# Recognition of a tyrosine and its surroundings on a bacterial BON domain protein

A tyrosine on a helix marked the site where an antibody Fv met this bacterial BON domain-containing protein. Every gain or loss of binding described here was computed, as were the structures, and none was measured.

Target sequence: MVAPGAVEVFGRVQEALRKTGLASLRDLQVQESEEVVVVSGSVPSFYCKQVAQETVVAAASGRRIVIQITVEPPLASLPIPNER

Starting Fv: VH: QVQLQQSGAEVKKPGSSVKVSCKASGGTLNRLGVSWVRQAPGQGLEWMGGIVLIFGMINYAQKFQGRVTITADESTSTAYMELSSLRSEDTAVYYCAQDQGFRIVLAYWGKGTLVTVSS VL: SYVLTQPPSASGTPGQRVAISCSGSNSNIRYTDVHWYQQLPGAAPKLLIYSNDERPSGVPDRFSGSNSGTSASLAISRLQSEDEADYYCAALDTFRVRWVFGGGTKVTVL

In silico complex, binder last:
Amino acid sequence: MVAPGAVEVFGRVQEALRKTGLASLRDLQVQESEEVVVVSGSVPSFYCKQVAQETVVAAASGRRIVIQITVEPPLASLPIPNER
Amino acid sequence: QVQLQQSGAEVKKPGSSVKVSCKASGGTLNRLGVSWVRQAPGQGLEWMGGIVLIFGMINYAQKFQGRVTITADESTSTAYMELSSLRSEDTAVYYCAQDQGFRIVLAYWGKGTLVTVSS
Amino acid sequence: SYVLTQPPSASGTPGQRVAISCSGSNSNIRYTDVHWYQQLPGAAPKLLIYSNDERPSGVPDRFSGSNSGTSASLAISRLQSEDEADYYCAALDTFRVRWVFGGGTKVTVL
Repeated sequence: MVAPGAVEVFGRVQEALRKTGLASLRDLQVQESEEVVVVSGSVPSFYCKQVAQETVVAAASGRRIVIQITVEPPLASLPIPNER
Repeated sequence: QVQLQQSGAEVKKPGSSVKVSCKASGGTLNRLGVSWVRQAPGQGLEWMGGIVLIFGMINYAQKFQGRVTITADESTSTAYMELSSLRSEDTAVYYCAQDQGFRIVLAYWGKGTLVTVSS
Repeated sequence: SYVLTQPPSASGTPGQRVAISCSGSNSNIRYTDVHWYQQLPGAAPKLLIYSNDERPSGVPDRFSGSNSGTSASLAISRLQSEDEADYYCAALDTFRVRWVFGGGTKVTVL
């Protein structure tokens, strides 16, 4: 059963993630299940995951949130051994 | 709407330090990002570092690592940038800039603080 | 390490279209949001385009942006004399949490 305002929260969370200026957050999937907003997908860094989480919390207006975001760094952004 | 008010121009001798302030008025420091960017005369924009208050994270450009210290006082909504061991090439306008809410983009800029390093 | 490259200058006459490129030092600009700033003489930079193609409120629609995956572009259509300024692209290295600015492009209106 969908609670009153669920469609508005879903749309608000998607829009908030889209507007962060972090490109990977636009590809995150937002789903609603049993009064819970579920956000899933992958991002290239822990920073991106943290921003996504804070963005979703702020936009969800007190709805219960489940974060299923994995961090998958691009190989080129990892430190190169012997480079200091 | 937030405005970033920076401290006044400074003239410094080589080898000294400068500390520039940036106070948010009409709002608060953005909790997801406040950055410092400088511009030497006739040159481009150069990011120096920034602070992400909500995560307790401070990041510096590699060029300034070891010479720059960025801090913030949330009770006064003021960020600070201190640059030590000044040289003549540090003569520049120093800007603070911050992100907009949860939008990670330097949308609000101070008017800049001219720091002149000369003997 | 991460560098954004812009042409040092561009020019046009009033009414023309001018485009400015911004390319990354690696081929990963496809996953990087690129932002553009206008800096008028003696002024602080002003956000002109964010997230590749979004215009903040108050920016005329003759300013547009794009990201092809290998480079980003700022276009100024219907060029006006007040568009004479320096333009900078910028991006956040989201792994190191460091901003990078391009070297800037001086646009001259002939």

Residues are numbered sequentially along each chain. The tyrosine, target Tyr47, was surrounded by heavy-chain Phe55 and Met57 and light-chain Leu92 and Val97. CDR-H3 reached further along the same helix and across to target Thr20, while light-chain carboxylates paired with target Arg18 and Arg26. Each round modified the baseline, the best design so far.

## CDR-L3 and CDR-H3 around the tyrosine helix

Round 1 changed light-chain leucine 92 to valine and arginine 96 to serine, and the design ranked lower. Leu92 had rested against target Tyr47, which the shorter valine only grazed, while position 96 traded a marginal contact with target Pro79 for one with Asn82. The Fv shifted, gaining backbone hydrogen bonds through light-chain Tyr31 but losing contacts with target Cys48, Glu54 and Ala58. Poorer coverage of the tyrosine may have contributed.

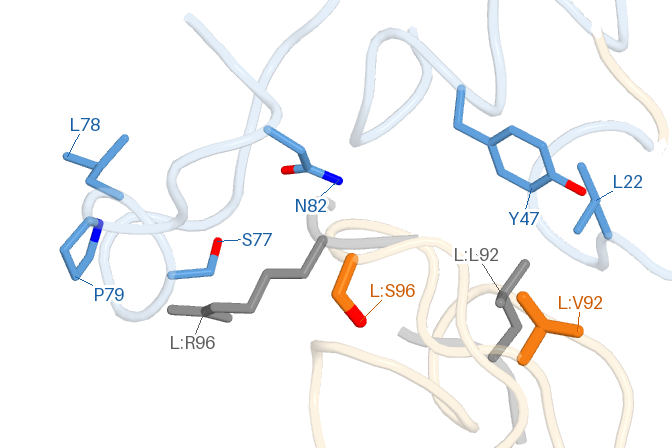
Light-chain leucine 92 to valine and arginine 96 to serine near target Tyr47, Pro79 and Asn82, with old side chains gray, new ones orange and target residues blue. Here and below, any dashes link polar atoms that lie close in one sampled model; the text counts only contacts that most of the models share.

In round 2, heavy-chain phenylalanine 102 to alanine with light-chain valine 97 to serine gave a design expected to be a far weaker binder. Phe102 had covered target Glu54, Thr55 and Ala58, and Val97 had adjoined Tyr47. The variant could not be placed reliably, plausibly because both substitutions removed nonpolar surface.

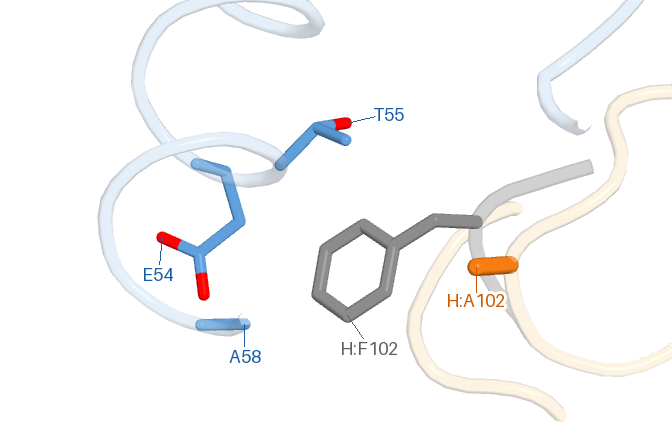
Heavy-chain phenylalanine 102 to alanine, with target Glu54, Thr55 and Ala58.

Round 3 combined heavy-chain isoleucine 104 to leucine with light-chain valine 97 to tryptophan, and ranked far lower. Leucine kept the backbone hydrogen bond to target Thr20 and the contacts with Leu22 and Val51, and also reached Tyr47. Tryptophan added a hydrogen bond to Tyr47. Despite these gains, the Fv was displaced, suggesting crowding around the ring.

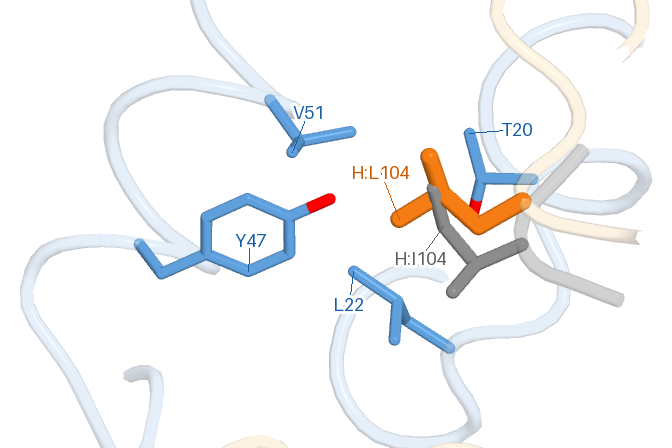
Heavy-chain isoleucine 104 to leucine, with target Thr20, Leu22, Tyr47 and Val51.

Light-chain threonine 94 to asparagine, in round 4, was predicted to be deleterious. Asparagine retained the backbone hydrogen bond to target Ser45 and the contact with Cys48, and extended to Pro44. A polar amide may have been a poor partner for the largely nonpolar proline and cysteine.

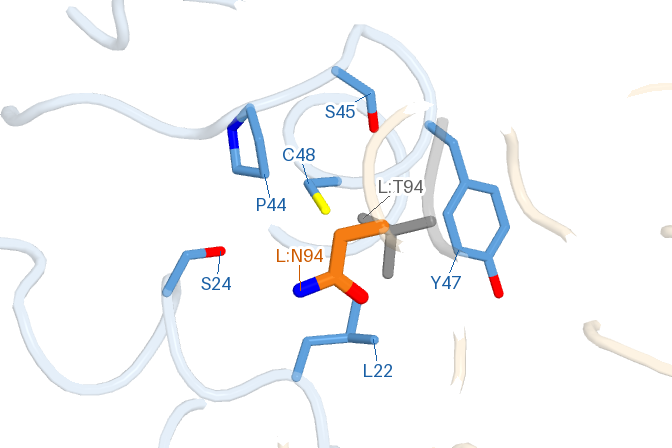
Light-chain threonine 94 to asparagine, with target Pro44, Ser45 and Cys48.

## The heavy-chain face

Round 5, heavy-chain leucine 32 to lysine in CDR-H1, also ranked lower. Leucine had brushed target Tyr47, whereas lysine made no lasting contact. Heavy-chain Val52 moved against Tyr47, but Phe102 lost target Glu54 and Thr55, so the cost may have been indirect.

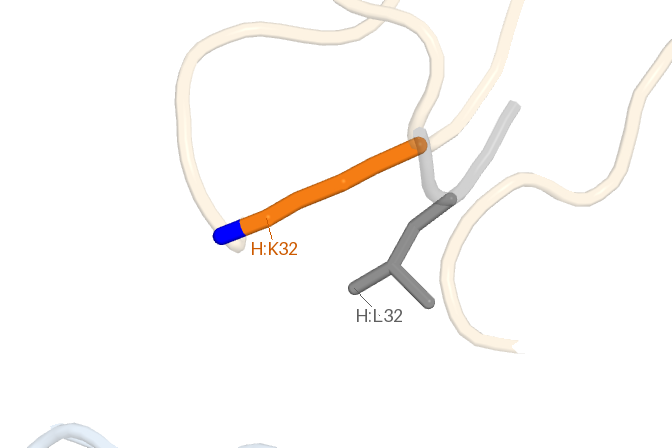
Heavy-chain leucine 32 to lysine, with no target residue near enough to be drawn.

Round 6 changed heavy-chain phenylalanine 102 to lysine and isoleucine 104 to methionine, and a far weaker binder was predicted. No dependable complex emerged. Although lysine could in principle pair with target Glu54, it lacked the broad ring that had lain across the helix, and methionine was more flexible than the branched residue it replaced.

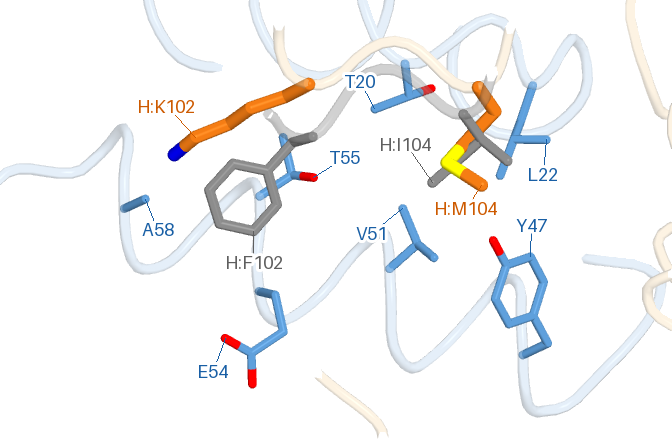
Heavy-chain phenylalanine 102 to lysine and isoleucine 104 to methionine, with target Thr20, Leu22, Val51, Glu54, Thr55 and Ala58.

## The basic patch and its flanks

In round 7, light-chain aspartate 33 to phenylalanine and glutamate 54 to tryptophan together ranked lower. Phe33 spread over target Gly21, Leu22, Ala23 and Arg26, and Trp54 lay against Arg18. The salt bridges to both arginines were gone, however, and aromatic contact apparently did not make up for them.

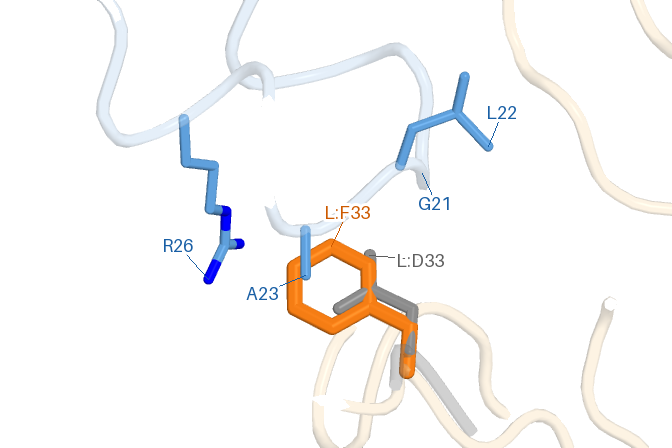
Light-chain aspartate 33 to phenylalanine, with target Gly21, Leu22, Ala23 and Arg26.

Round 8 paired heavy-chain phenylalanine 102 to aspartate with isoleucine 104 to methionine, and was predicted to be strongly deleterious. The binding arrangement was again uncertain. Aspartate might have been repelled by target Glu54, but lysine had fared similarly, pointing to the lost ring, the shared methionine, or both.

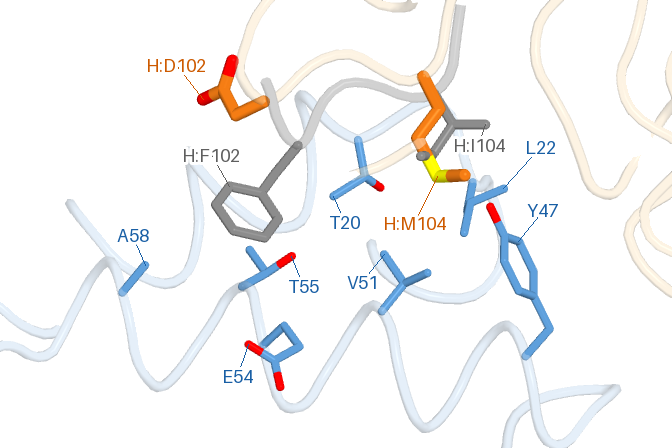
Heavy-chain phenylalanine 102 to aspartate and isoleucine 104 to methionine, with target Thr20, Leu22, Val51, Glu54, Thr55 and Ala58.

Light-chain asparagine 52 to aspartate, in round 9, was predicted to be neutral and was not retained. Both side chains only skimmed target Arg26, and the new carboxylate, probably too peripheral, formed no salt bridge.

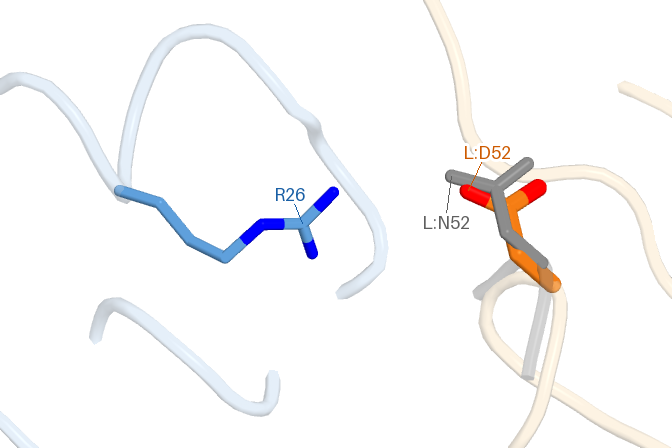
Light-chain asparagine 52 to aspartate, with target Arg26.

Round 10 changed heavy-chain isoleucine 54 to phenylalanine and light-chain serine 51 to methionine, and ranked about level with the baseline, which stayed. Phenylalanine met target Glu54 as isoleucine had. Methionine lay against target Lys19 and Gly21, where serine had only grazed Gly21. The added bulk brought no net benefit.

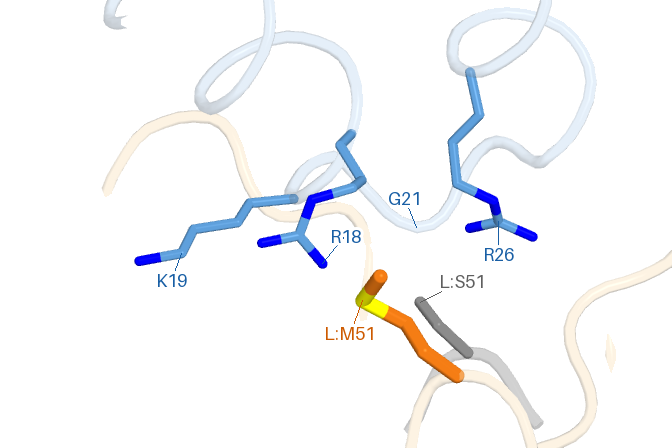
Light-chain serine 51 to methionine, with target Arg18, Lys19, Gly21 and Arg26.

## The CDR-H3 loop

With heavy-chain isoleucine 104 to proline, round 11 ranked far lower. The backbone hydrogen bond to target Thr20 and the contact with Val51 disappeared, leaving Leu22 as the residue's partner in a shifted complex. Proline has no amide hydrogen and restricts the backbone, either of which could have broken that bond.

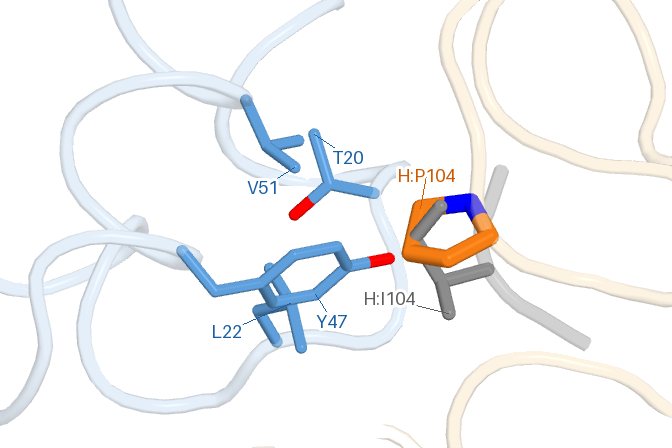
Heavy-chain isoleucine 104 to proline, with target Thr20, Leu22, Tyr47 and Val51.

Round 12, heavy-chain arginine 103 to tyrosine, was expected to yield a weaker binder. The ring settled against target Lys19, Thr20 and Gly21, where arginine had only brushed the first two. Light-chain Glu54 meanwhile lost its salt bridge to target Arg18, which may have outweighed the closer fit.

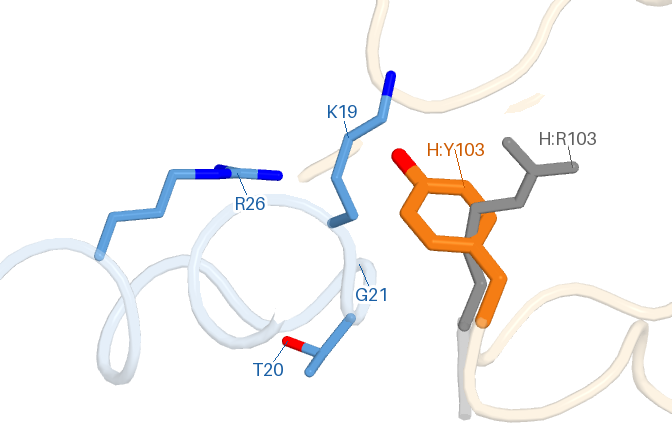
Heavy-chain arginine 103 to tyrosine, with target Lys19, Thr20, Gly21 and Arg26.

In round 13, heavy-chain aspartate 99 to asparagine ranked higher and became the baseline. Neither residue contacted the target consistently. Nearby, heavy-chain Leu32 gained a backbone hydrogen bond to target Tyr47 and Val52 closed against that residue, while Phe55 lost target Val51. Removing the charge may have let the neighbouring loops settle differently, though the contacts did not establish a cause.

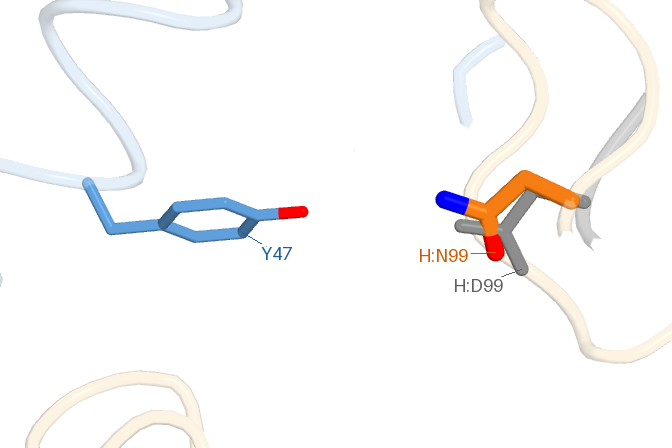
Heavy-chain aspartate 99 to asparagine, with target Tyr47.

## The proline-bearing loops and the rim

Round 14 added heavy-chain isoleucine 54 to leucine and light-chain threonine 94 to isoleucine, a pair predicted to be beneficial and carried forward. Leu54 stayed against target Glu54. Ile94 kept the backbone bond to target Ser45 and the contact with Cys48, and reached Pro44, as asparagine had, but with a hydrocarbon side chain that plausibly suited the surface better.

Light-chain Phe95 also gained target Pro44, heavy-chain Arg103 gained Lys19, and heavy-chain Phe55 recovered Val51, while the Tyr47 contacts acquired in round 13 lapsed. Neither substitution was tested alone, so the credit could not be divided.

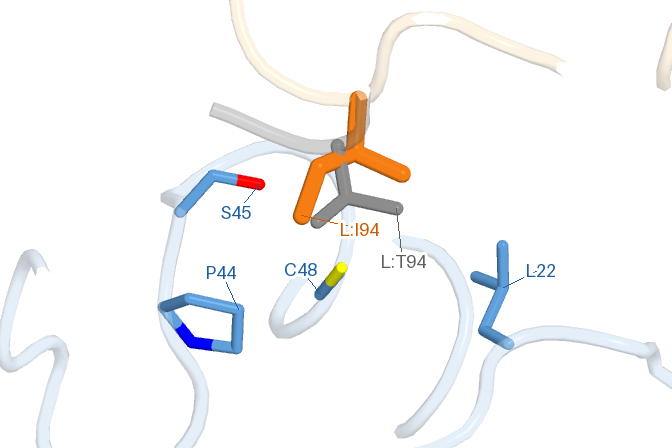
Light-chain threonine 94 to isoleucine, with target Leu22, Pro44, Ser45 and Cys48.

Light-chain arginine 96 to asparagine left the ranking essentially unchanged in round 15 and was not kept. Only a glancing contact with target Ile80 was lost, consistent with a minor role for this side chain.

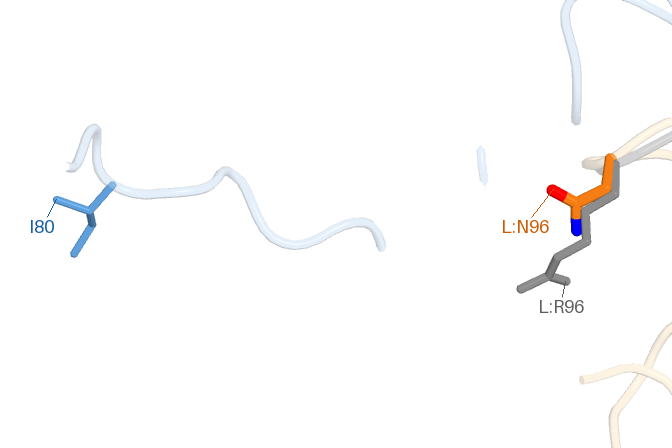
Light-chain arginine 96 to asparagine, with target Ile80.

Round 16 changed light-chain tyrosine 31 to tryptophan and valine 97 to aspartate, and the design ranked lower. Tryptophan preserved the backbone hydrogen bond to target Ala23 and the contacts with Pro44 and Pro74, and aspartate still adjoined Tyr47. The unchanged contacts did not explain the decline, although partly burying a carboxylate beside the ring could have been costly.

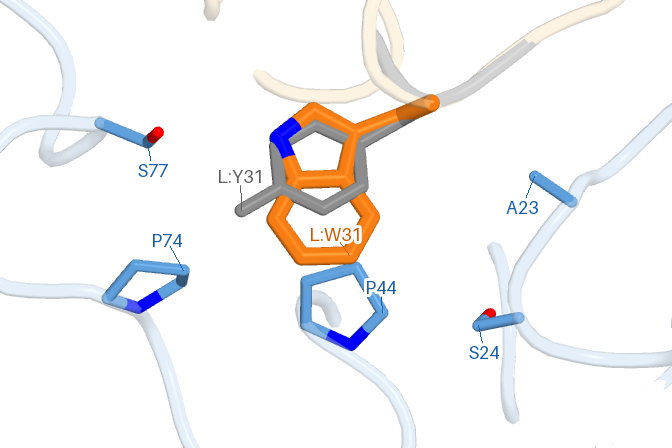
Light-chain tyrosine 31 to tryptophan, with target Ala23, Pro44 and Pro74.

## The assembled interface

The best design came from round 14 and carried heavy-chain Leu54 and Asn99 and light-chain Ile94. Its interface was modelled with confidence, and it was expected to be a far stronger binder than the starting Fv.

Final Fv: VH: QVQLQQSGAEVKKPGSSVKVSCKASGGTLNRLGVSWVRQAPGQGLEWMGGIVLLFGMINYAQKFQGRVTITADESTSTAYMELSSLRSEDTAVYYCAQNQGFRIVLAYWGKGTLVTVSS VL: SYVLTQPPSASGTPGQRVAISCSGSNSNIRYTDVHWYQQLPGAAPKLLIYSNDERPSGVPDRFSGSNSGTSASLAISRLQSEDEADYYCAALDIFRVRWVFGGGTKVTVL

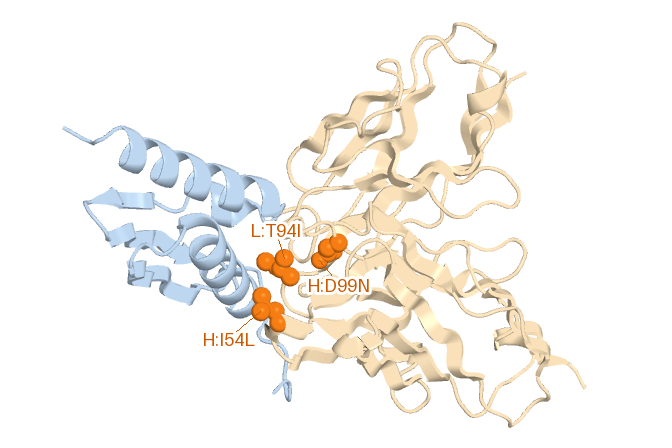
The whole final complex, with the target pale blue, the binder pale orange and side chains differing from the start as orange spheres.

The predictions favored nonpolar coverage of the helix bearing target Tyr47. Light-chain Leu92 and Val97 flanked the tyrosine, heavy-chain Phe55 spanned Tyr47 to Glu54 with Leu54 beside it, and heavy-chain Phe102 continued to Ala58. Light-chain Tyr31, Ile94 and Phe95 offered aromatic or aliphatic surfaces to the target's proline-bearing loops.

The favored polar contacts were salt bridges from light-chain Asp33 to target Arg26 and from light-chain Glu54 to target Arg18. Backbone hydrogen bonds joined heavy-chain Ile104 to target Thr20, and light-chain Tyr31, Asp33 and Ile94 to target Ala23, Gly21 and Ser45, respectively. Behind the interface, neutral asparagine was preferred to aspartate at heavy-chain 99.

Among single substitutions, the predictions argued against lysine at heavy-chain 32, tyrosine at heavy-chain 103, proline at heavy-chain 104 and asparagine at light-chain 94. Paired substitutions, less conclusively, discouraged replacing heavy-chain Phe102, changing the size or polarity of the light-chain residues around Tyr47, and trading the salt bridges for aromatic rings. Additional contact alone was a poor guide to predicted affinity.